# Antibody contacts around a loop phenylalanine of adrenodoxin-like protein

A loop phenylalanine marked this site on adrenodoxin-like protein, lying between an aspartate-rich helix and a loop bearing arginines and a methionine. All structures and binding effects described here were computed, not measured.

Target: MKEVTLHFFDKDSNKITVQATVGLSILEIARKFHIPIEGACEGALACSTCHIILEQETYAKLSKPSSEEDDMLDLAFGLTSTSRLGCQVIVTPELNNAIIKLPRCTRNMLI

Starting antibody Fv: VH: QVQLVETGGGLVQPGGSLRLSCEASEITEDVLEETWVRQAPGKGLEWVSLINVKGRTFLSDSLKGRFTVSRDNSKNTMNLEMNSLRAGDTAVYYCARNLEEEDEILVVWGQGTTVTVSS VL: AIQLTQSPSSLSASVGDRVTITCQATHDIGNELNWYQQKPGKAPKLLIYDASNLMTGVPSRFSGSGFGTTFTFTISSLQPEDIATYFCHQRHLTQVIFGPGTKVEIK

A model of the two together, with the target as the first chain:
Amino acid sequence: MKEVTLHFFDKDSNKITVQATVGLSILEIARKFHIPIEGACEGALACSTCHIILEQETYAKLSKPSSEEDDMLDLAFGLTSTSRLGCQVIVTPELNNAIIKLPRCTRNMLI
Amino acid sequence: QVQLVETGGGLVQPGGSLRLSCEASEITEDVLEETWVRQAPGKGLEWVSLINVKGRTFLSDSLKGRFTVSRDNSKNTMNLEMNSLRAGDTAVYYCARNLEEEDEILVVWGQGTTVTVSS
Amino acid sequence: AIQLTQSPSSLSASVGDRVTITCQATHDIGNELNWYQQKPGKAPKLLIYDASNLMTGVPSRFSGSGFGTTFTFTISSLQPEDIATYFCHQRHLTQVIFGPGTKVEIK
Repeated sequence: MKEVTLHFFDKDSNKITVQATVGLSILEIARKFHIPIEGACEGALACSTCHIILEQETYAKLSKPSSEEDDMLDLAFGLTSTSRLGCQVIVTPELNNAIIKLPRCTRNMLI
Repeated sequence: QVQLVETGGGLVQPGGSLRLSCEASEITEDVLEETWVRQAPGKGLEWVSLINVKGRTFLSDSLKGRFTVSRDNSKNTMNLEMNSLRAGDTAVYYCARNLEEEDEILVVWGQGTTVTVSS
Repeated sequence: AIQLTQSPSSLSASVGDRVTITCQATHDIGNELNWYQQKPGKAPKLLIYDASNLMTGVPSRFSGSGFGTTFTFTISSLQPEDIATYFCHQRHLTQVIFGPGTKVEIK
């Protein structure tokens, strides 16, 4: 079983480092380690509350977002050029030591 | 200090076309969200369009099909193409943008360019 | 769709008066409401962001408050240079929304 190191930074710049199982989504990893990602739609691509911000180098290693993910990202608060939805990003060995920043706040369109 | 300058305004007949440009005084390393807002004489502010940080474009529903917005790949200019112009499009057109990538606040405004649609 | 309304649409007050403008949103927007001042012939200028935070360089006589659907903008002591129209503003998903504006004049 392969694991990689991920470094989460919350909205207050507190660092949380975890050993992430390859094959899980970033949202699933965050749930496992109690990292404060809202994820209101539980990965159903019906919200933008699992919004994460990546470094350009990490972002470039990922497959392009689907049109459904892009449509949800358009609704995210604080969208950046390297934003993804954490439920759509699967951990691979290439993400070892990746930095994952959480946005300042999120919009929960389900409420 | 960043400044935005709008150009391309002028007098045009109904049914005509104009292209407005918004140029920033400096290029930042961050891609920023850029917005067009217009104001008819004596009226309030009306949103026209925006381009988000990922280059996706959104227009006011009433202007779809007549206006398009685009950004130069250099990230130096934003353009508004206006077609099938009507008297109701007469306004001062402002461009505006945020200062920081993660903000949605229109902090920097140009001084505006005037479009007059008159026969 | 979200809408912003403002009251009053206009007001006239004396120098030194306390002025209050209200903005209503049709849905809960948290603190995501901003206030702009537009003097005649000029571009709008951001005064207050996120309901209550003053921009750098904005005089302390300006203030804002509110959360959810109701927001207020206050000038504690009206000055002659405050003659302007004041707009509330919010980004709603992919759209930019402005209130209709409140024109402030000196008696």

H: and L: mark the antibody's heavy and light chains, and unprefixed residues belong to the target. Numbering is sequential along each chain. Each variant was built on and compared with the reference, the best design up to that point.

## Light-chain loops and the acidic helix

Variant 1 (L:N31->D, L:R91->K, L:T94->R) left predicted binding about unchanged and was not kept. L:T94 had rested against D74, whereas the arginine formed salt bridges with D71 and D74. Losses may have offset this: L:K91 lacked the former backbone hydrogen bond to R107, and H:D103 lost its salt bridge to R104. Neither L:N31 nor L:D31 engaged the target steadily.

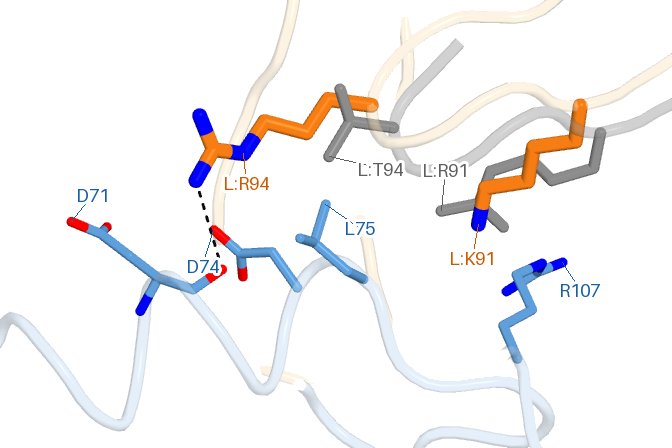
L:T94->R and L:R91->K are shown with D71, D74 and R107, with old side chains gray, new ones orange and target residues blue. Only one of the repeated predictions is pictured each time, with dashes for its possible hydrogen bonds; the text goes by what most predictions agree on, which may be fewer bonds.

Variant 2 (L:G30->S, L:E32->F, L:H92->Y, L:T94->R) was predicted to boost binding and became the reference. L:F32 gave up the glutamate's salt bridge to R107 but lay against C105 as well as F77, suggesting that this patch suited a nonpolar ring. L:R94 paired with D74 and touched L75, L:Y92 grazed M109, and L:S30 made no lasting contact. No single mutation could be credited.

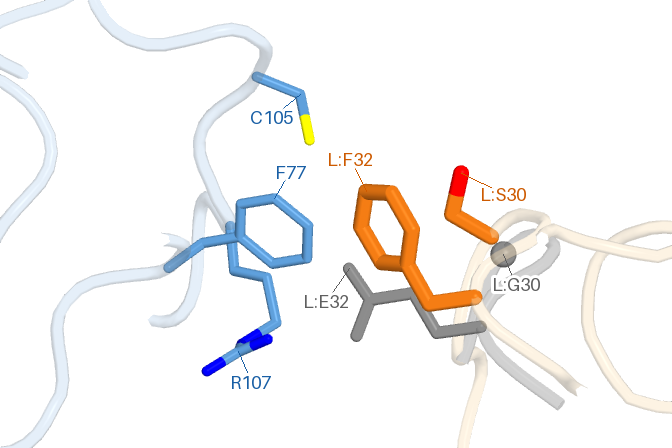
L:E32->F and L:G30->S are shown with F77, C105 and R107.

## CDR-H2 and CDR-L3 along the helix

Variant 3 (H:K54->R, H:E102->G, L:R91->K) was computed to be roughly neutral and was set aside. H:R54 traded hydrogen bonds to Y59 and S83 for a salt bridge with D70, while L:K91 eased a close approach of positive charges at R107. Losing the H:E102 salt bridge to K101 may have cancelled any gain.

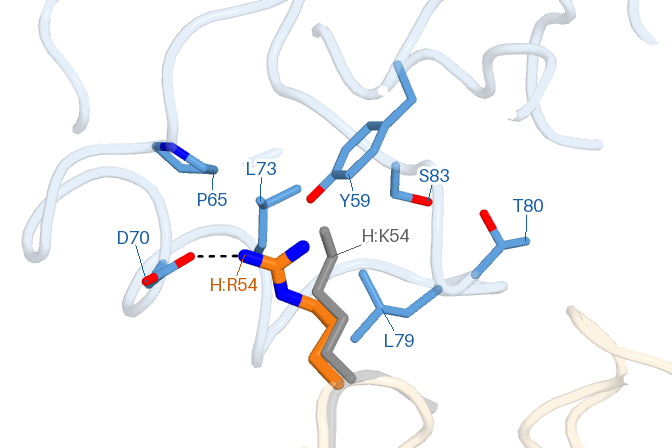
H:K54->R is shown with Y59, D70, L79 and S83.

Variant 4 (H:K54->R, L:R91->K, L:L93->G) was computed to be favorable and was carried forward. Here H:R54 reached D70 and L73 while retaining the hydrogen bonds to Y59 and the S83 backbone. L:G93 gave up the leucine's packing against L75. The advantage over variant 3 could have come from keeping H:E102, removing that leucine, or both.

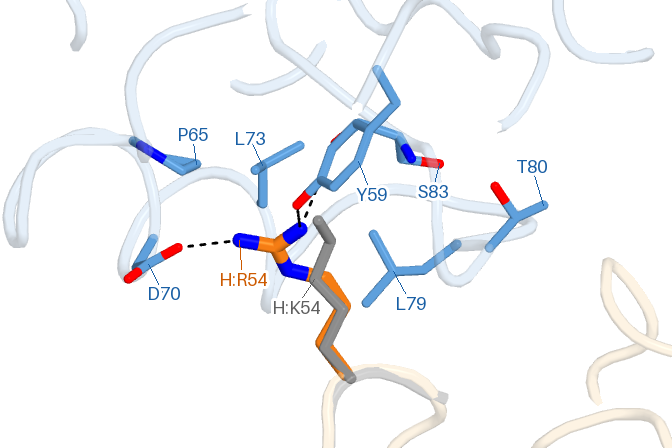
H:K54->R is shown with Y59, D70, L73 and S83.

Variant 5 (H:N52->D, H:R56->Q, H:F58->H, L:G93->D) was predicted to diminish binding. Both new aspartates sat near D74, to which H:N52 had hydrogen-bonded. H:Q56 lost the salt bridges to D71 and D74, and H:H58 only brushed D74. Charge repulsion from the acidic helix was a plausible cause.

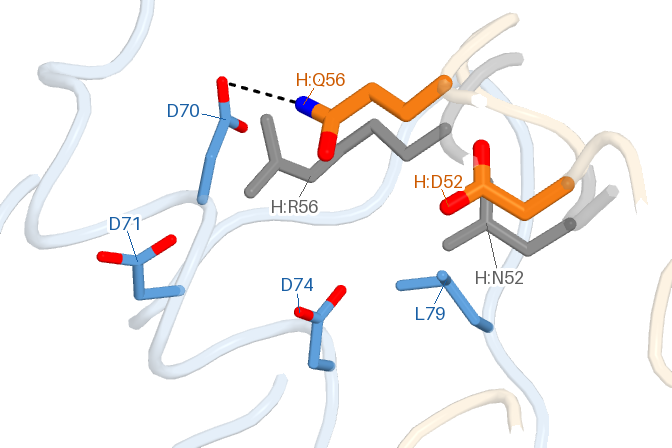
H:R56->Q and H:N52->D are shown with D70, D71 and D74.

## Aromatic contacts at D74 and F77

Variant 6 (H:F58->S, L:F32->M) was computed to be strongly unfavorable. Serine lost the ring's contact with D74, and methionine lay against R107 instead of F77 and C105. Broad aromatic surfaces probably mattered at one or both positions.

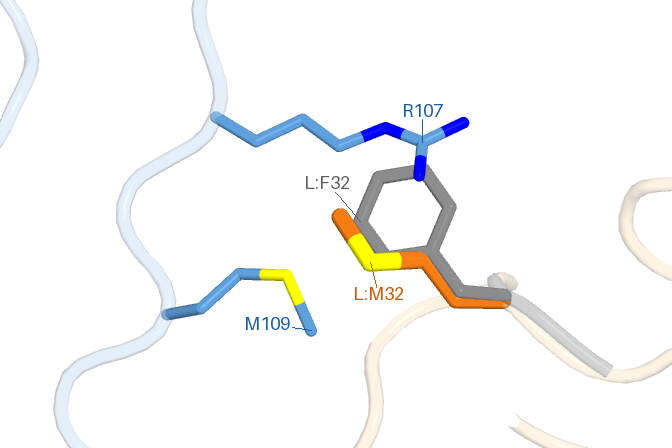
L:F32->M is shown with R107 and M109, with the old binder superimposed on the new pose.

Predicted binding diminished in variant 7 (L:F32->G, L:Y92->V). Valine still touched M109, but glycine had no side chain to cover F77 and C105, making it the likelier cause. H:E104 also lost its salt bridge to R107, although H:D103 gained one to R104.

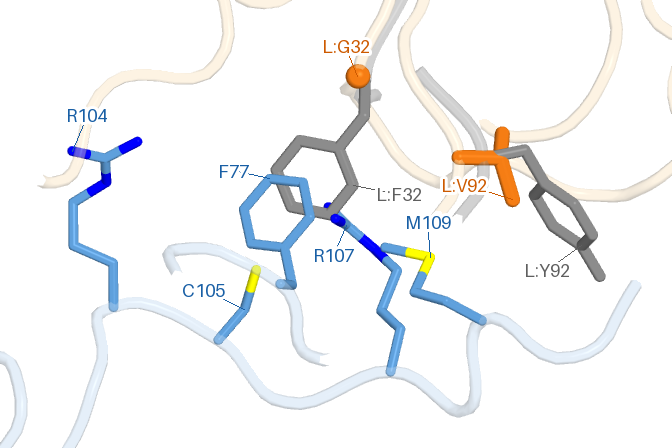
L:F32->G and L:Y92->V are shown with F77, C105 and M109.

Variant 8 (H:N52->G, H:F58->Y, L:D50->T) was predicted to diminish binding sharply. In the reference, H:N52 and H:F58 had met D74, and L:D50 had paired with R104. The variant could not be placed reliably on the target, so no new contacts could explain the result.

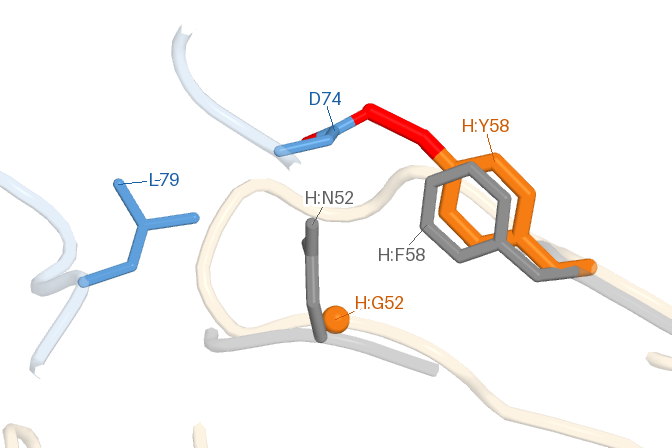
H:F58->Y and H:N52->G are shown with D74 and L79.

Variant 9 (H:V31->I, H:E102->G, L:F32->E, L:G93->E) was computed to be highly unfavorable. L:E32 regained the R107 salt bridge but lost C105, and H:G102 could not pair with K101. L:E93 touched L75 and M109, while H:I31 made no persistent contact. The restored ion pair apparently could not compensate for the other changes.

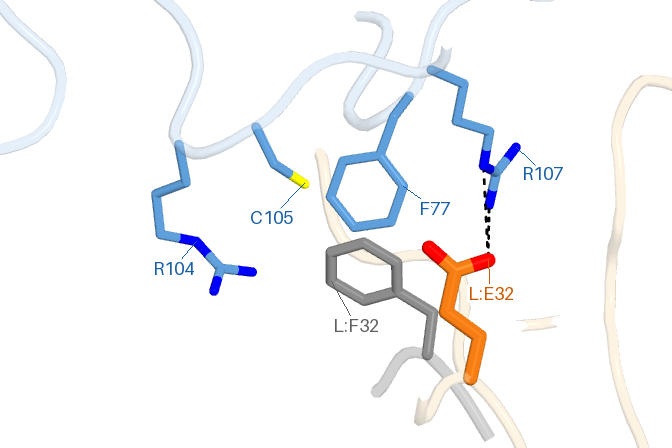
L:F32->E is shown with F77, C105 and R107.

## Heavy-chain loops along G78 to S81

For variant 10 (H:N52->R, H:E102->D, H:E104->N, L:Y92->F), the computed effect was unfavorable. H:R52 hydrogen-bonded to the backbone of D74 and A76, and L:F92 added contacts with F77 and R107. However, the shorter H:D102 switched from K101 to R104, and neutral H:N104 lost its links to R107 and G78. The antibody also shifted, and H:E101 lost its hold on T80 and the S81 backbone. These losses seemingly outweighed the gains.

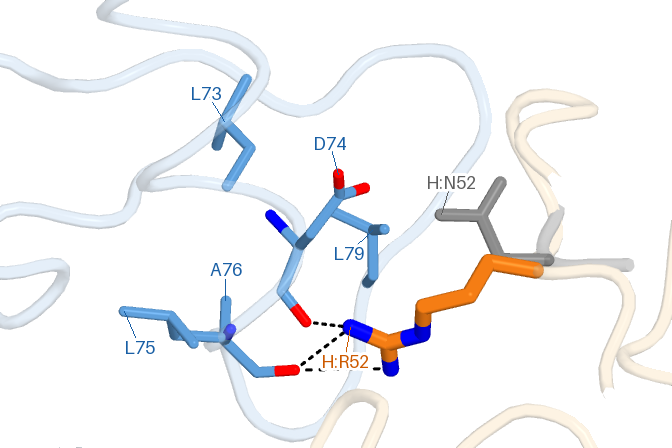
H:N52->R is shown with D74, A76 and L79.

Variant 11 (H:V31->P, H:V107->A) was predicted to boost binding and replaced the reference. Proline settled against S81, where valine had made no stable contact, and L:F32 gained contact with R107. Proline may also have stiffened CDR-H1. Neither H:V107 nor H:A107 engaged the target steadily, but an indirect effect on CDR-H3 remained possible.

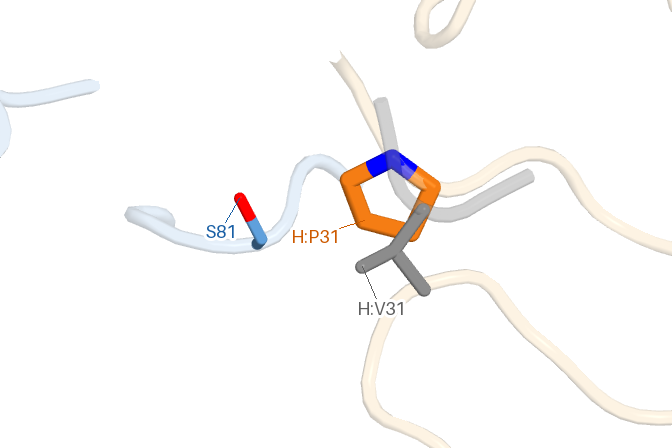
H:V31->P is shown with S81.

Variant 12 (H:F58->N, H:E101->S) was computed to be unfavorable. Asparagine did not reproduce the ring's packing against D74, and serine appeared too short to keep the glutamate's hydrogen bonds to S81. H:P31 also parted from S81, and L:R94 from L75.

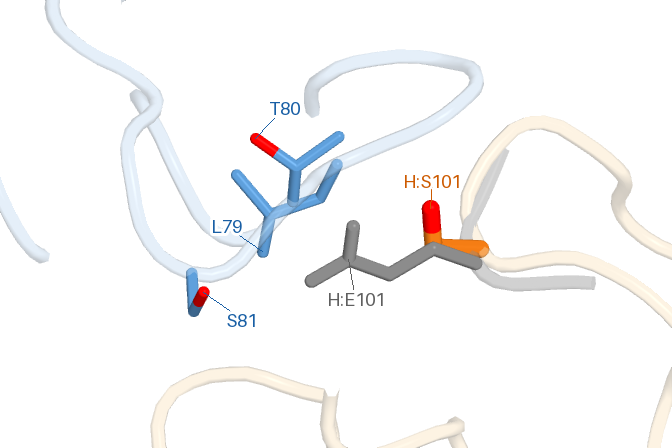
H:E101->S is shown with L79, T80 and S81.

## Light-chain loops along R104 to M109

Variant 13 (L:Y92->H, L:G93->A) diminished predicted binding. Histidine kept the M109 contact, and alanine leaned on L75 and M109, so the contacts offered no clear explanation. The loop may have preferred glycine's backbone freedom or tyrosine's larger ring.

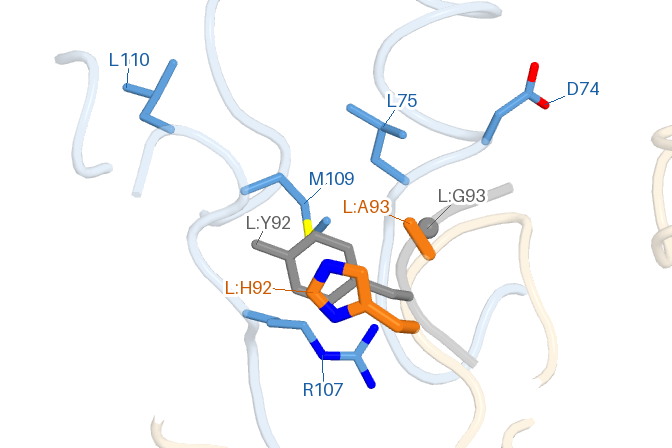
L:G93->A and L:Y92->H are shown with L75 and M109.

Variant 14 (H:V53->I, H:D103->N, L:K91->T, L:Y92->R) was computed to be markedly unfavorable. The replaced residues had contacted L79, T80, R104, R107 and M109, but the new complex was too uncertain to interpret. Removing an acid and adding an arginine opposite the basic loop was one possible cause.

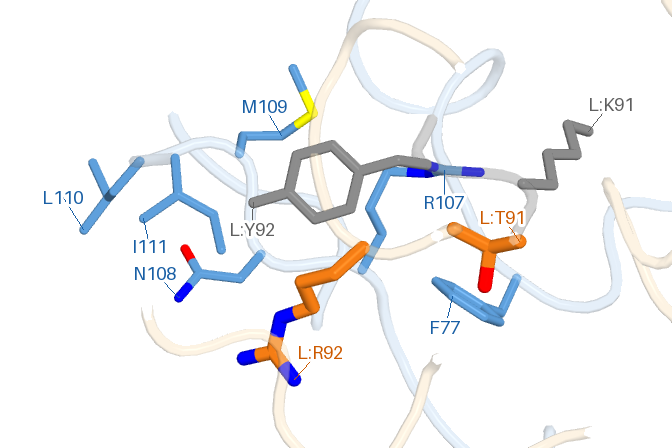
L:Y92->R and L:K91->T are shown with F77, R107 and M109.

In variant 15 (L:F32->D, L:K91->E), binding was predicted to diminish greatly. L:D32 formed a salt bridge with R107 but surrendered the ring's packing against F77, C105 and R107. L:E91 kept the backbone hydrogen bond to R107. Matching the arginine's charge seemed a poor substitute for covering the nonpolar patch, although the two mutations were not separated.

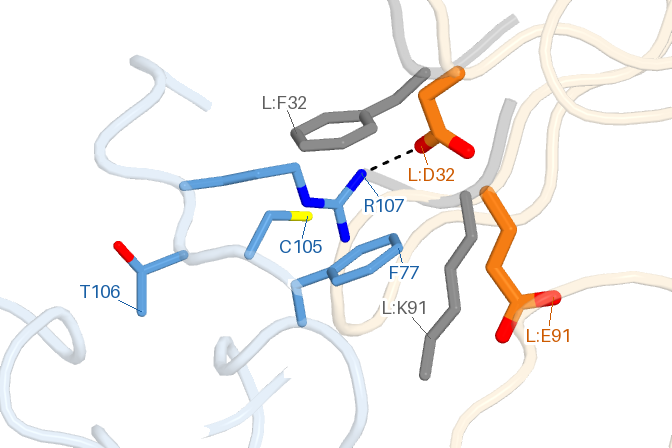
L:F32->D and L:K91->E are shown with F77, C105 and R107.

Variant 16 (H:E102->D, L:F32->R, L:Y92->F) was computed to be unfavorable. L:R32 still lay along F77 and C105 but brought a probably repulsive charge near R107. H:D102 again exchanged K101 for R104, which lost its pairing with L:D50. L:F92 retained M109 and added R107.

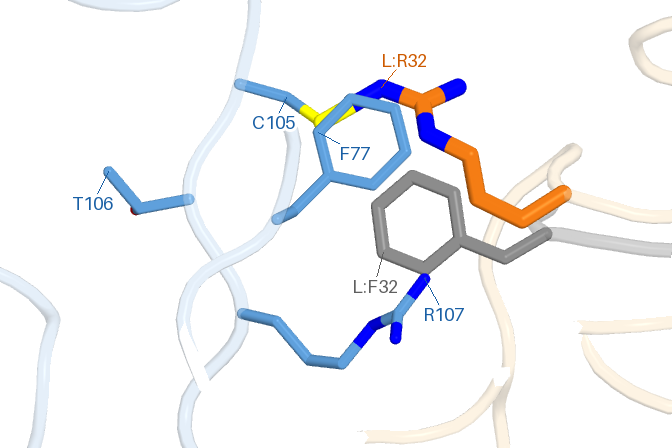
L:F32->R is shown with F77, C105 and R107.

## The whole interface

Variant 11 was the best design overall, combining its mutations with those of variants 2 and 4. Its predicted binding was far better than that of the starting design, and its interface was modelled with moderate confidence.

Final design: VH: QVQLVETGGGLVQPGGSLRLSCEASEITEDPLEETWVRQAPGKGLEWVSLINVRGRTFLSDSLKGRFTVSRDNSKNTMNLEMNSLRAGDTAVYYCARNLEEEDEILAVWGQGTTVTVSS VL: AIQLTQSPSSLSASVGDRVTITCQATHDISNFLNWYQQKPGKAPKLLIYDASNLMTGVPSRFSGSGFGTTFTFTISSLQPEDIATYFCHQKYGRQVIFGPGTKVEIK

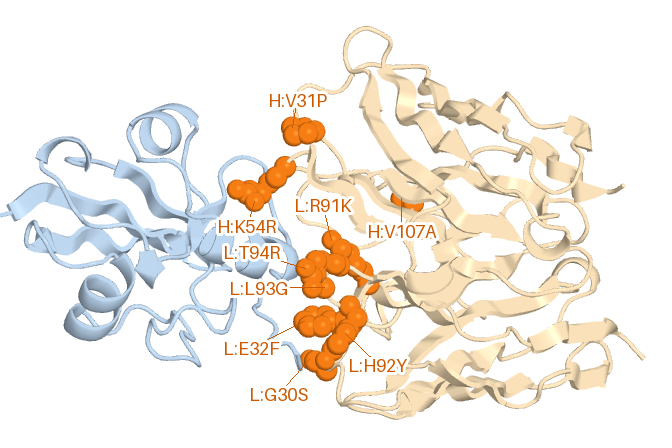
The final complex is shown with the target pale blue, the binder pale orange and side chains differing from the start as orange spheres.

The predictions favored a binder that matched each part of the site, although mutations always came in groups and individual roles remained inferences. At F77 and C105, they preferred the aromatic L:F32, and every variant that replaced it fared worse. Along the acidic helix, they favored arginines at H:R54, H:R56 and L:R94, with a neutral hydrogen-bonding side chain at H:N52 and a phenyl ring at H:F58. Opposite K101, R104 and R107, they favored keeping the acids H:E102, H:D103, H:E104 and L:D50.

At the edges, the preferred design placed compact H:P31 and H:V53 and hydrogen-bonding H:E101 along L79 to S81, and set L:Y92 against M109, between L:K91 and L:G93. The predictions argued against acids beside D74, new arginines near R107, shortened CDR-H3 glutamates, and trading aromatic packing for a salt bridge.